User: The target is pyruvate synthase subunit PorD, and the binder is a 70-residue minibinder.
Target sequence: MAFNGGVVSEPGSTRRNKTGSWRTFKPILDKEKCNDCDNCIMFCPEGVINKEHDINYDFCKGCGICAEECPVEAIKMIRE
Starting binder sequence: SMYMLDAYVARVLRRYSDRIRRSSKKDVFPIVMDLLLRLEEIREQSPEARPLILKHWEPFVAVAKAKQAQ

Here is the predicted structure of the unmutated complex.
Amino acid sequence: MAFNGGVVSEPGSTRRNKTGSWRTFKPILDKEKCNDCDNCIMFCPEGVINKEHDINYDFCKGCGICAEECPVEAIKMIRE
Amino acid sequence: SMYMLDAYVARVLRRYSDRIRRSSKKDVFPIVMDLLLRLEEIREQSPEARPLILKHWEPFVAVAKAKQAQ
Repeated sequence: MAFNGGVVSEPGSTRRNKTGSWRTFKPILDKEKCNDCDNCIMFCPEGVINKEHDINYDFCKGCGICAEECPVEAIKMIRE
Repeated sequence: SMYMLDAYVARVLRRYSDRIRRSSKKDVFPIVMDLLLRLEEIREQSPEARPLILKHWEPFVAVAKAKQAQ
């Protein structure tokens, strides 16, 4: 991993406790659609996407920036 | 203090934005990779910086995208 390999997930990172919802969305990257532009790598503020386009879900916050910035829509946000 | 950490994070992101503005578009990727390494160092020293980085992130992304579109 080029950018981040040592950060431990924090307990209690669930979303939206007020509504009883603790669902989060996570990015799923389709490597067959990927055009290797690397926007997702560049623009992930947590640096959790490596050069092979693997996503470190231990540190991903589900912000969706990678999906927004992918020009070929290779990344979809899926409820987990 | 959080005030000083916030100002520091904002300054780091502004410095890298200025660096991108002065660069050619082929240099955007290596400049952003340098920034991501710097942000990792900041988070390691001050985990409280994580939400502050996210707060200032979108303006930086806009600068990088504008350079790439030139």
Every structure and every effect on binding here comes from a structure prediction model's reading of the interface, not from experiment. Does L54I + K65R leave binding unchanged? In the starting design both residues are on helix 3: Leu54 lightly contacts the target's Pro45, while Lys65 packs against the target's Phe43 and Glu69 and forms a salt bridge with Glu69.

Model: No, predicted binding drops sharply, so the starting design remains the best. The model gives no trustworthy pose, so the new contacts can't be read. Arg65 keeps the positive charge and Ile54 stays nonpolar, so simple chemistry doesn't explain the size of the loss.

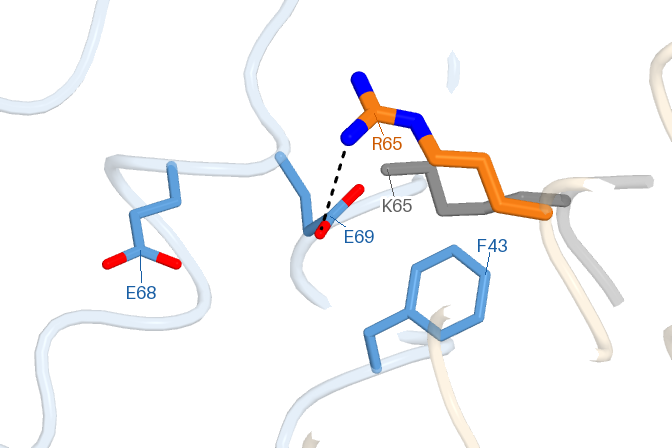
Close-up of K65R, with the old side chain gray, the new one orange and the target's Phe43, Glu68 and Glu69 blue. These views use one predicted model apiece and draw its polar contacts as dashes; a bond that most other predictions lack is treated as absent in the text.

User: Suppose K65E + Q68A were introduced into the binder. What would happen to its binding? Lys65 has the salt bridge with the target's Glu69, and Gln68, one turn further along helix 3, lightly touches the target's Asn39, Met42 and Phe43.

Model: It would probably weaken a great deal, and neither mutation is kept. Again there is no reliable pose. A likely factor is charge: Glu65 would put a negative side chain where Lys65 had been pairing with the negative Glu69. The share due to Q68A is unknown.

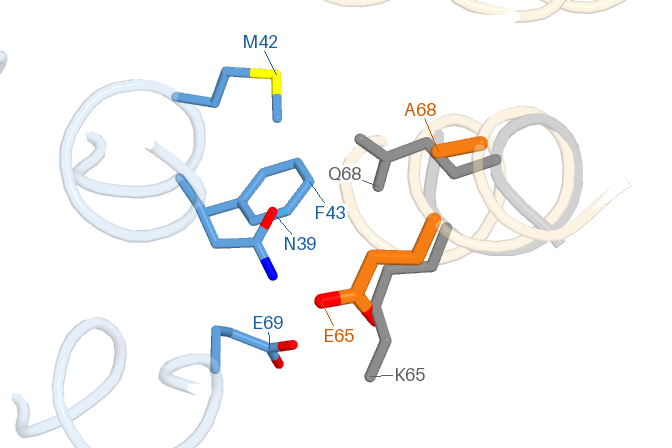
K65E and Q68A, laid onto the earlier design's pose, near the target's Asn39, Met42, Phe43 and Glu69.

User: If we introduced V32L + L54V, should we expect the binder to improve? Val32, on helix 2, packs against the target's Met42, and Leu54 has its light contact with Pro45.

Model: No, expect a steep decline; the starting design still leads. No dependable pose comes out. Both changes swap one nonpolar side chain for another, so polarity is not the issue. Size may be, with Leu32 bulkier and Val54 smaller than what they replace.

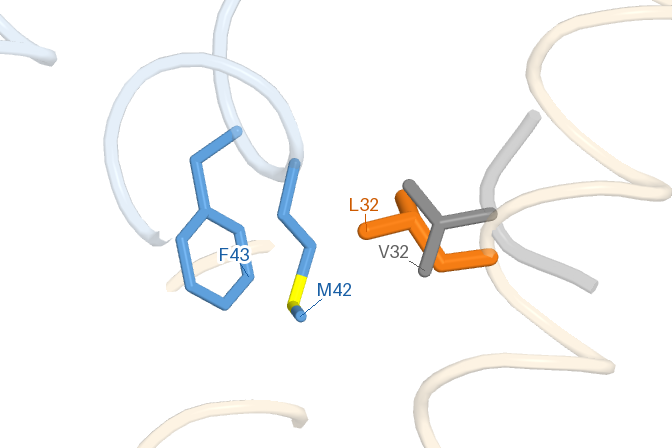
Close-up of V32L beside the target's Met42 and Phe43.

User: Is the F29V + V61W variant worse at binding than the best design so far? Phe29, on helix 2, packs against the target's Met42; Val61, on helix 3, packs against the target's Phe43.

Model: Yes, far worse by prediction, and both mutations are dropped. The pose is too uncertain to list contacts. Size is the plausible trouble: Val29 offers Met42 less surface than Phe, and Trp61 is much larger than the Val it replaces.

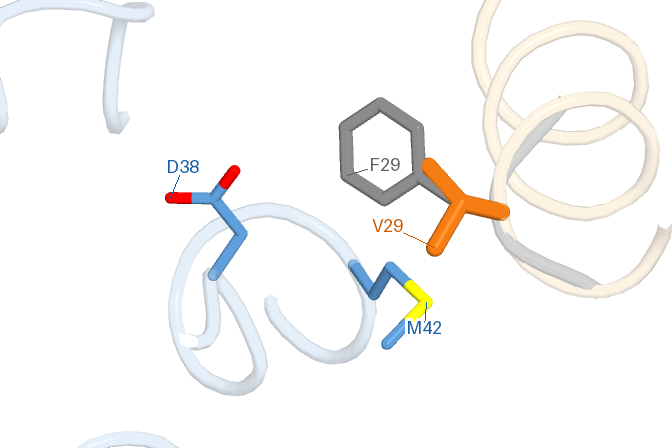
F29V, laid onto the earlier design's pose, near the target's Asp38 and Met42.

User: Does V32A + A64D leave binding unchanged? Val32 packs against the target's Met42, and Ala64, on helix 3, against the target's Phe43.

Model: No, binding is predicted to fall heavily, and the starting design stands. With no believable pose, the reason is a guess: Asp64 would bring a charge to a spot where a small nonpolar residue met an aromatic ring. The pair doesn't show what V32A does alone.

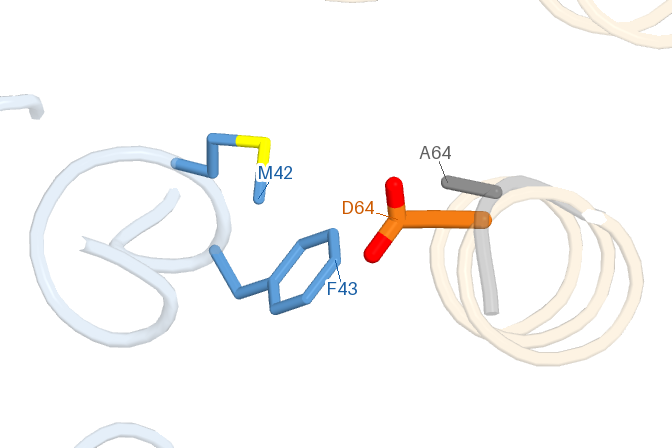
A64D, laid onto the earlier design's pose, near the target's Met42 and Phe43.

User: Suppose V28L + L36H were introduced into the binder. What would happen to its binding? Both positions are on helix 2. Val28 lightly touches the target's Met42, and Leu36 makes slight contacts with Ile41, Met42, Cys44 and Pro45.

Model: It would likely improve by a large margin, making this the best design so far, with both mutations carried forward. His36 hydrogen-bonds to the backbone of the target's Ile41 and Met42 and packs against Met42, while Leu28 has no lasting contact. Elsewhere, the binder's Arg50 now packs against Phe59, Gln68 hydrogen-bonds to Asn39, and Glu58 is no longer close to the like-charged Glu68. Probably His36 matters because it can bond to exposed backbone, which Leu cannot, though the two mutations were not separated.

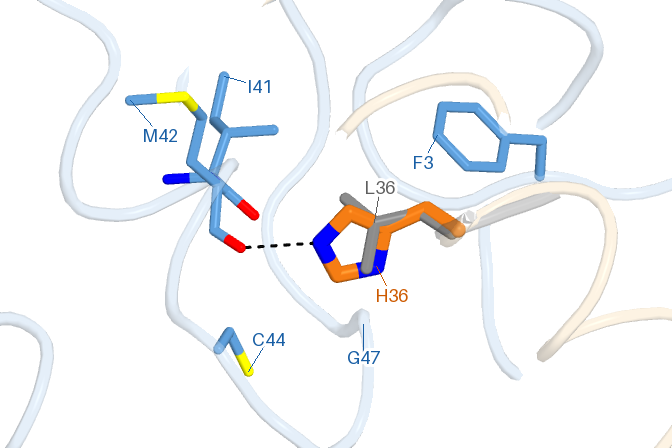
L36H, with the old binder laid onto the new pose, near the target's Phe3, Ile41, Met42, Cys44 and Gly47.

User: If we introduced R50Q + V61E, should we expect the binder to improve? Arg50, on helix 3, forms a salt bridge with the target's Glu46 and packs against Phe59; Val61 packs against Phe43.

Model: No, expect a large decline, so the best design keeps Arg50 and Val61. Gln50 hydrogen-bonds to Glu46 and to the backbone of Pro45, but the salt bridge is gone. Glu61 still packs against Phe43, yet now lies near the target's Glu69, also negative. The pose shifts, and His36 no longer packs against Met42. Unfavorable charge changes at both positions are the likely reason.

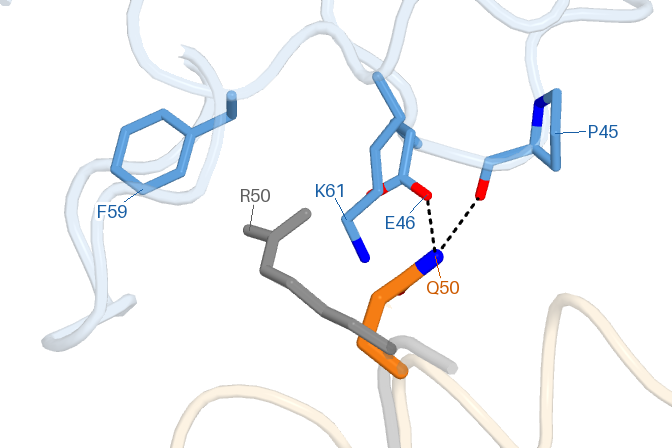
Close-up of R50Q near the target's Pro45, Glu46, Phe59 and Lys61.

User: Is the Y3H + V32A variant worse at binding than the best design so far? Tyr3, on helix 1, has no lasting contact with the target, and Val32 packs against Met42.

Model: No, it's predicted to be better, and it becomes the best design so far, with both mutations kept. His3 still makes no steady contact. Ala32 continues to pack against Met42, and now the binder's Leu28 does too. Perhaps the smaller Ala leaves room for Leu28, but the contribution of Y3H is unresolved.

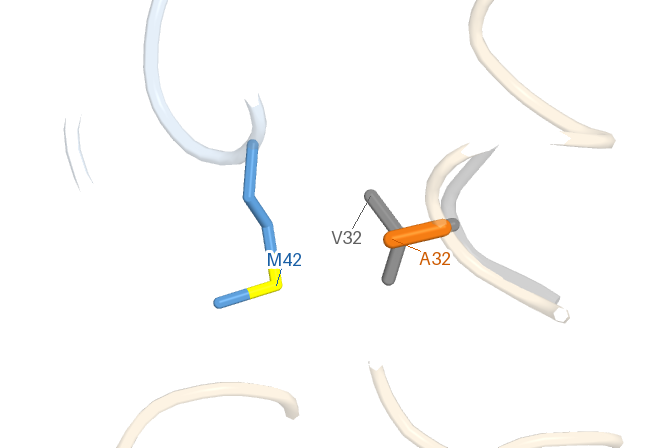
Close-up of V32A beside the target's Met42.

User: Does R43Y + Q68D leave binding unchanged? Arg43, on helix 2, hydrogen-bonds to the backbone of the target's Pro45, and Gln68 hydrogen-bonds to Asn39.

Model: No, binding is predicted to go down sharply, and neither mutation is kept. Tyr43 has only a slight contact with Pro45, and Asp68 only a slight one with Asn39. His36 also stops packing against Met42. The loss of both hydrogen bonds is the likeliest cause.

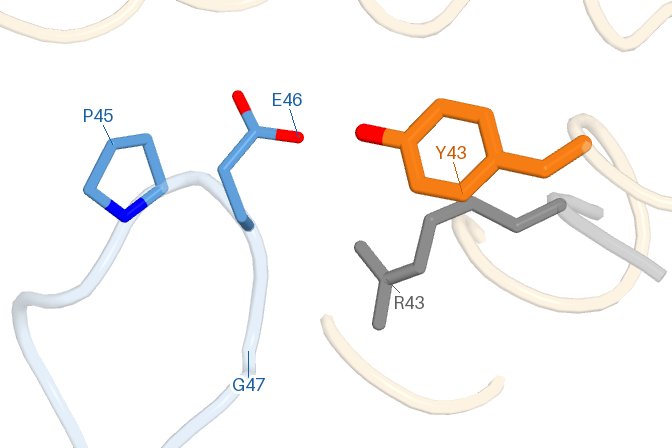
Close-up of R43Y near the target's Pro45, Glu46 and Gly47.

User: Suppose R43K + R50Y were introduced into the binder. What would happen to its binding? Arg43 holds the backbone of Pro45. Arg50 now hydrogen-bonds to the backbone of Glu46 as well as forming its salt bridge with Glu46 and packing against Phe59.

Model: It would probably weaken, plainly though not drastically, so both Arg residues stay. Lys43 hydrogen-bonds to the backbone of Glu46 instead, and Tyr50 packs against Glu46 and Lys61. The pose shifts: the binder's Phe60 gains packing on Phe43, while His36 loses its packing on Met42. A likely cost is that Tyr has no positive charge to pair with Glu46.

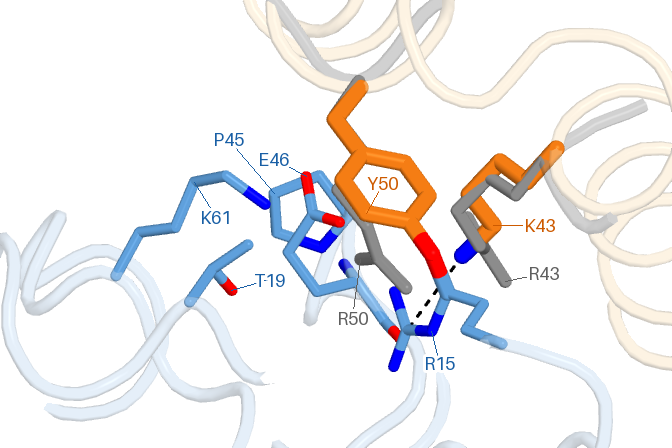
R50Y and R43K, with the old binder laid onto the new pose, near the target's Arg15, Thr19, Pro45, Glu46 and Lys61.

User: If we introduced A32V + R50Y, should we expect the binder to improve? Ala32 packs against Met42, and Arg50 has its bonds to Glu46 and its packing on Phe59.

Model: No, expect a clear decline; the best design is unchanged. Val32 still packs against Met42, and Tyr50 again packs against Glu46 and Lys61. Phe29 gains packing on Ile41, and Arg43 a hydrogen bond to the backbone of Glu46, but these don't make up the difference. The lost salt bridge is again a reasonable suspect.

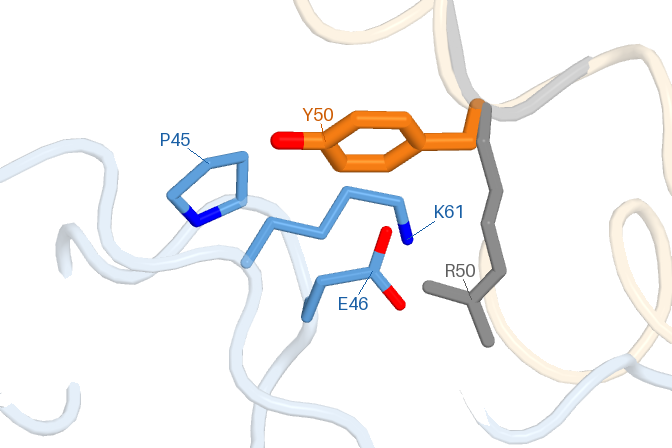
R50Y, with the old binder laid onto the new pose, near the target's Pro45, Glu46 and Lys61.

User: Is the R43K + F60E variant worse at binding than the best design so far? Arg43 hydrogen-bonds to the backbone of Pro45, and Phe60, on helix 3, lightly touches Met42.

Model: Yes, much worse by prediction, and both mutations are set aside. No pose is clear enough to interpret. Glu60 would place a negative charge near the nonpolar Met42, which may hurt, but the pair doesn't isolate it.

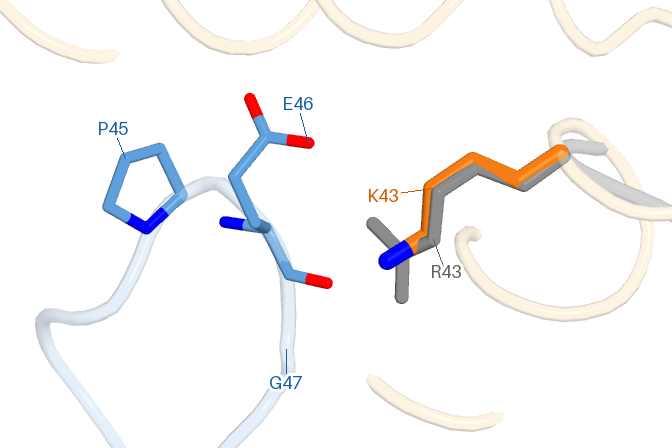
R43K, laid onto the earlier design's pose, near the target's Pro45, Glu46 and Gly47.

User: Does R50H + F60M leave binding unchanged? Arg50 bonds to Glu46 and packs against Phe59; Phe60 has its light contact with Met42.

Model: No, binding is predicted to drop heavily, so Arg50 and Phe60 remain. His50 keeps a hydrogen bond to Glu46 but loses the salt bridge and the packing on Phe59. Met60 touches Met42 as lightly as Phe did. The weaker hold on Glu46 is the more visible change.

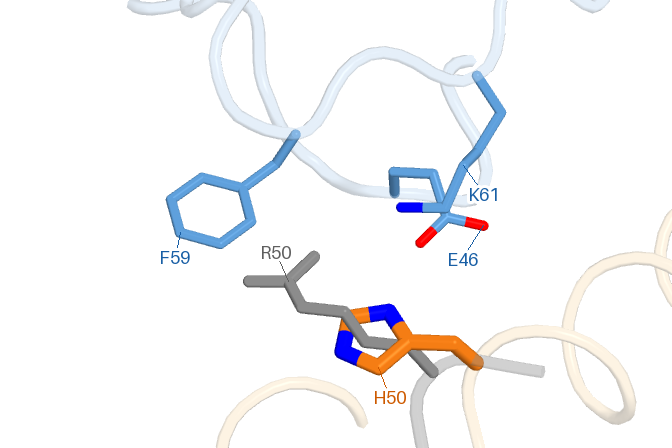
Close-up of R50H near the target's Glu46, Phe59 and Lys61.

User: Suppose K65A + Q68H were introduced into the binder. What would happen to its binding? Lys65 packs against Phe43 and Glu69 with a salt bridge to Glu69, and Gln68 hydrogen-bonds to Asn39.

Model: It would probably weaken severely, and the best design stays put. Ala65 still packs against Phe43 but has no charge to offer Glu69. His68 keeps the hydrogen bond to Asn39, while Arg43 loses its bond to the backbone of Pro45. The missing salt bridge is the likely main cost.

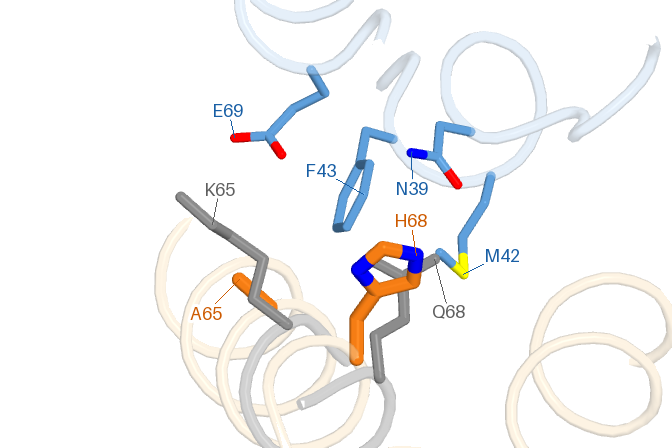
Close-up of K65A and Q68H near the target's Asn39, Met42, Phe43 and Glu69.

User: If we introduced L28Y + M33L, should we expect the binder to improve? Both are on helix 2: Leu28 packs against Met42, and Met33 against Ile41 and Met42.

Model: No, expect a marked decline, with neither mutation retained. Tyr28 still packs against Met42, but Leu33 has no lasting contact. Gln68 gains packing on Phe43. Leu is nonpolar like Met but shaped differently, and it may simply not reach the same surface.

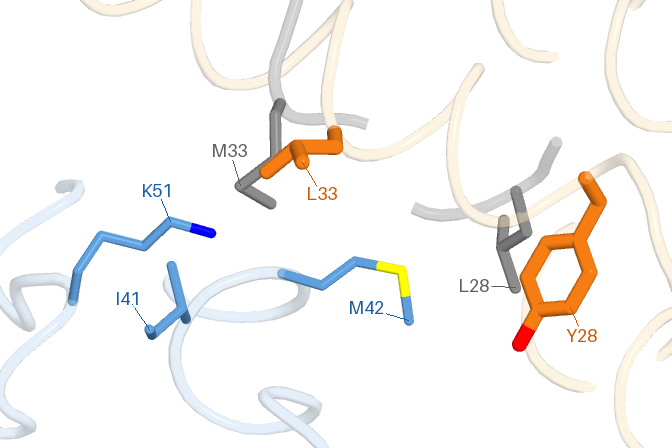
Close-up of M33L and L28Y near the target's Ile41, Met42 and Lys51.

User: Is the H36K + R50H variant worse at binding than the best design so far? His36 hydrogen-bonds to the backbone of Ile41 and Met42 and packs against Met42; Arg50 bonds to Glu46 and packs against Phe59.

Model: Yes, far worse by prediction, so His36 and Arg50 stay. Lys36 hydrogen-bonds to the backbone of Ile41, Met42 and Cys44 but no longer packs against Met42. His50 packs only against Lys61. Arg43 picks up a salt bridge with Glu46, which evidently doesn't compensate. Losing Arg50's contacts and His36's packing together may explain the drop.

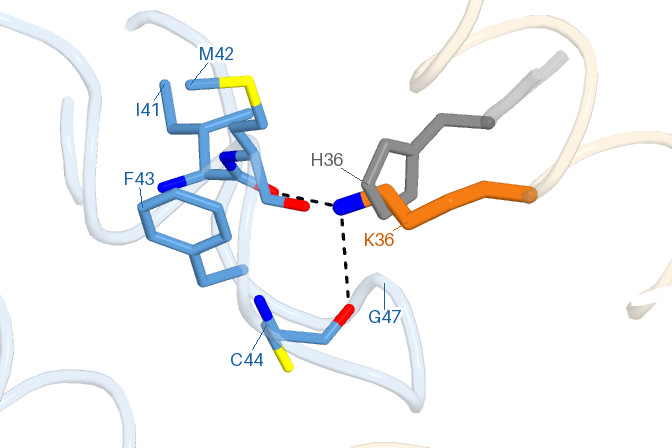
Close-up of H36K near the target's Ile41, Met42, Phe43, Cys44 and Gly47.

User: Does R43G + Q68E leave binding unchanged? Arg43 hydrogen-bonds to the backbone of Pro45, and Gln68 to Asn39.

Model: No, binding is predicted to go down steeply, and both mutations are rejected. The pose can't be trusted. Gly43 has no side chain with which to replace Arg43's hydrogen bond, a probable part of the loss; the effect of Q68E is unclear.

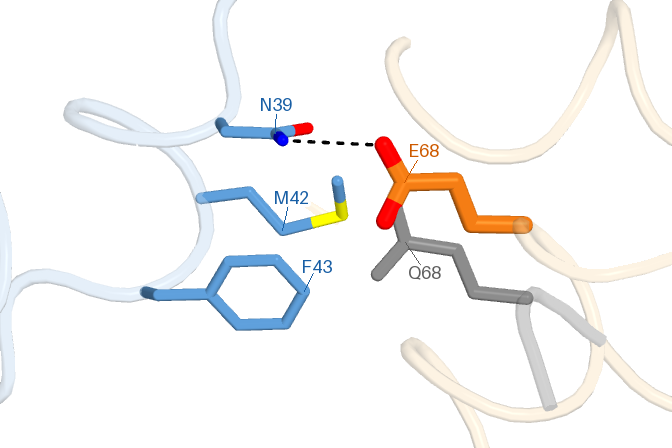
Close-up of Q68E near the target's Asn39, Met42 and Phe43.

User: Which design is best overall, and what does this target want from a binder?

Model: The best is the one carrying V28L + L36H and then Y3H + V32A, predicted to bind far better than the starting design.
Final binder sequence: SMHMLDAYVARVLRRYSDRIRRSSKKDLFPIAMDLHLRLEEIREQSPEARPLILKHWEPFVAVAKAKQAQ

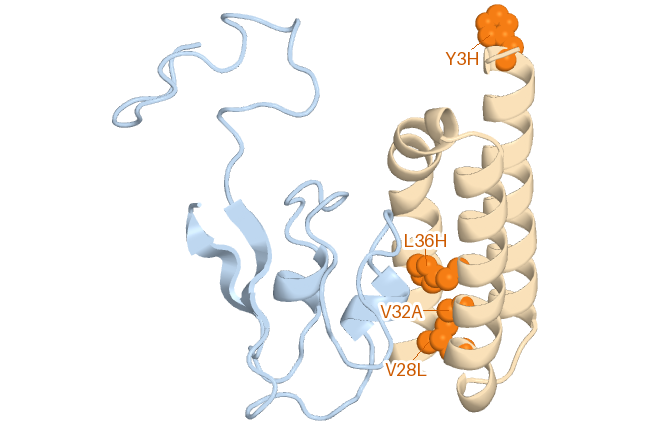
The whole final complex, with the target pale blue, the binder pale orange and the side chains that differ from the start shown as orange spheres.

On helix 2, the predictions favor a nonpolar face against the target's Ile41 and Met42: Leu28, Phe29, a small Ala32 and Met33. His36 adds hydrogen bonds to the backbone there while still packing on Met42. Arg43 suits the backbone of Pro45; Tyr, Lys and Gly all appear in weaker variants.

On helix 3, Arg50 looks especially valuable for its salt bridge with Glu46, since every variant replacing it with Gln, Tyr or His is predicted to be worse. Leu54 and Trp57 pack around Pro45, and Trp57, never varied here, also bonds to the backbone of Phe43. Val61 and Ala64 give Phe43 modest nonpolar contacts. Lys65 pairs with Glu69, and Gln68 bonds to Asn39.

The predictions advise against acidic residues near Phe43 and Glu69, against giving up the positive charge at 50 or 65, and against assuming that similar residues are interchangeable: K65R and M33L both sit in much weaker variants. Because every variant combines two mutations, these are leanings for each position, not isolated effects.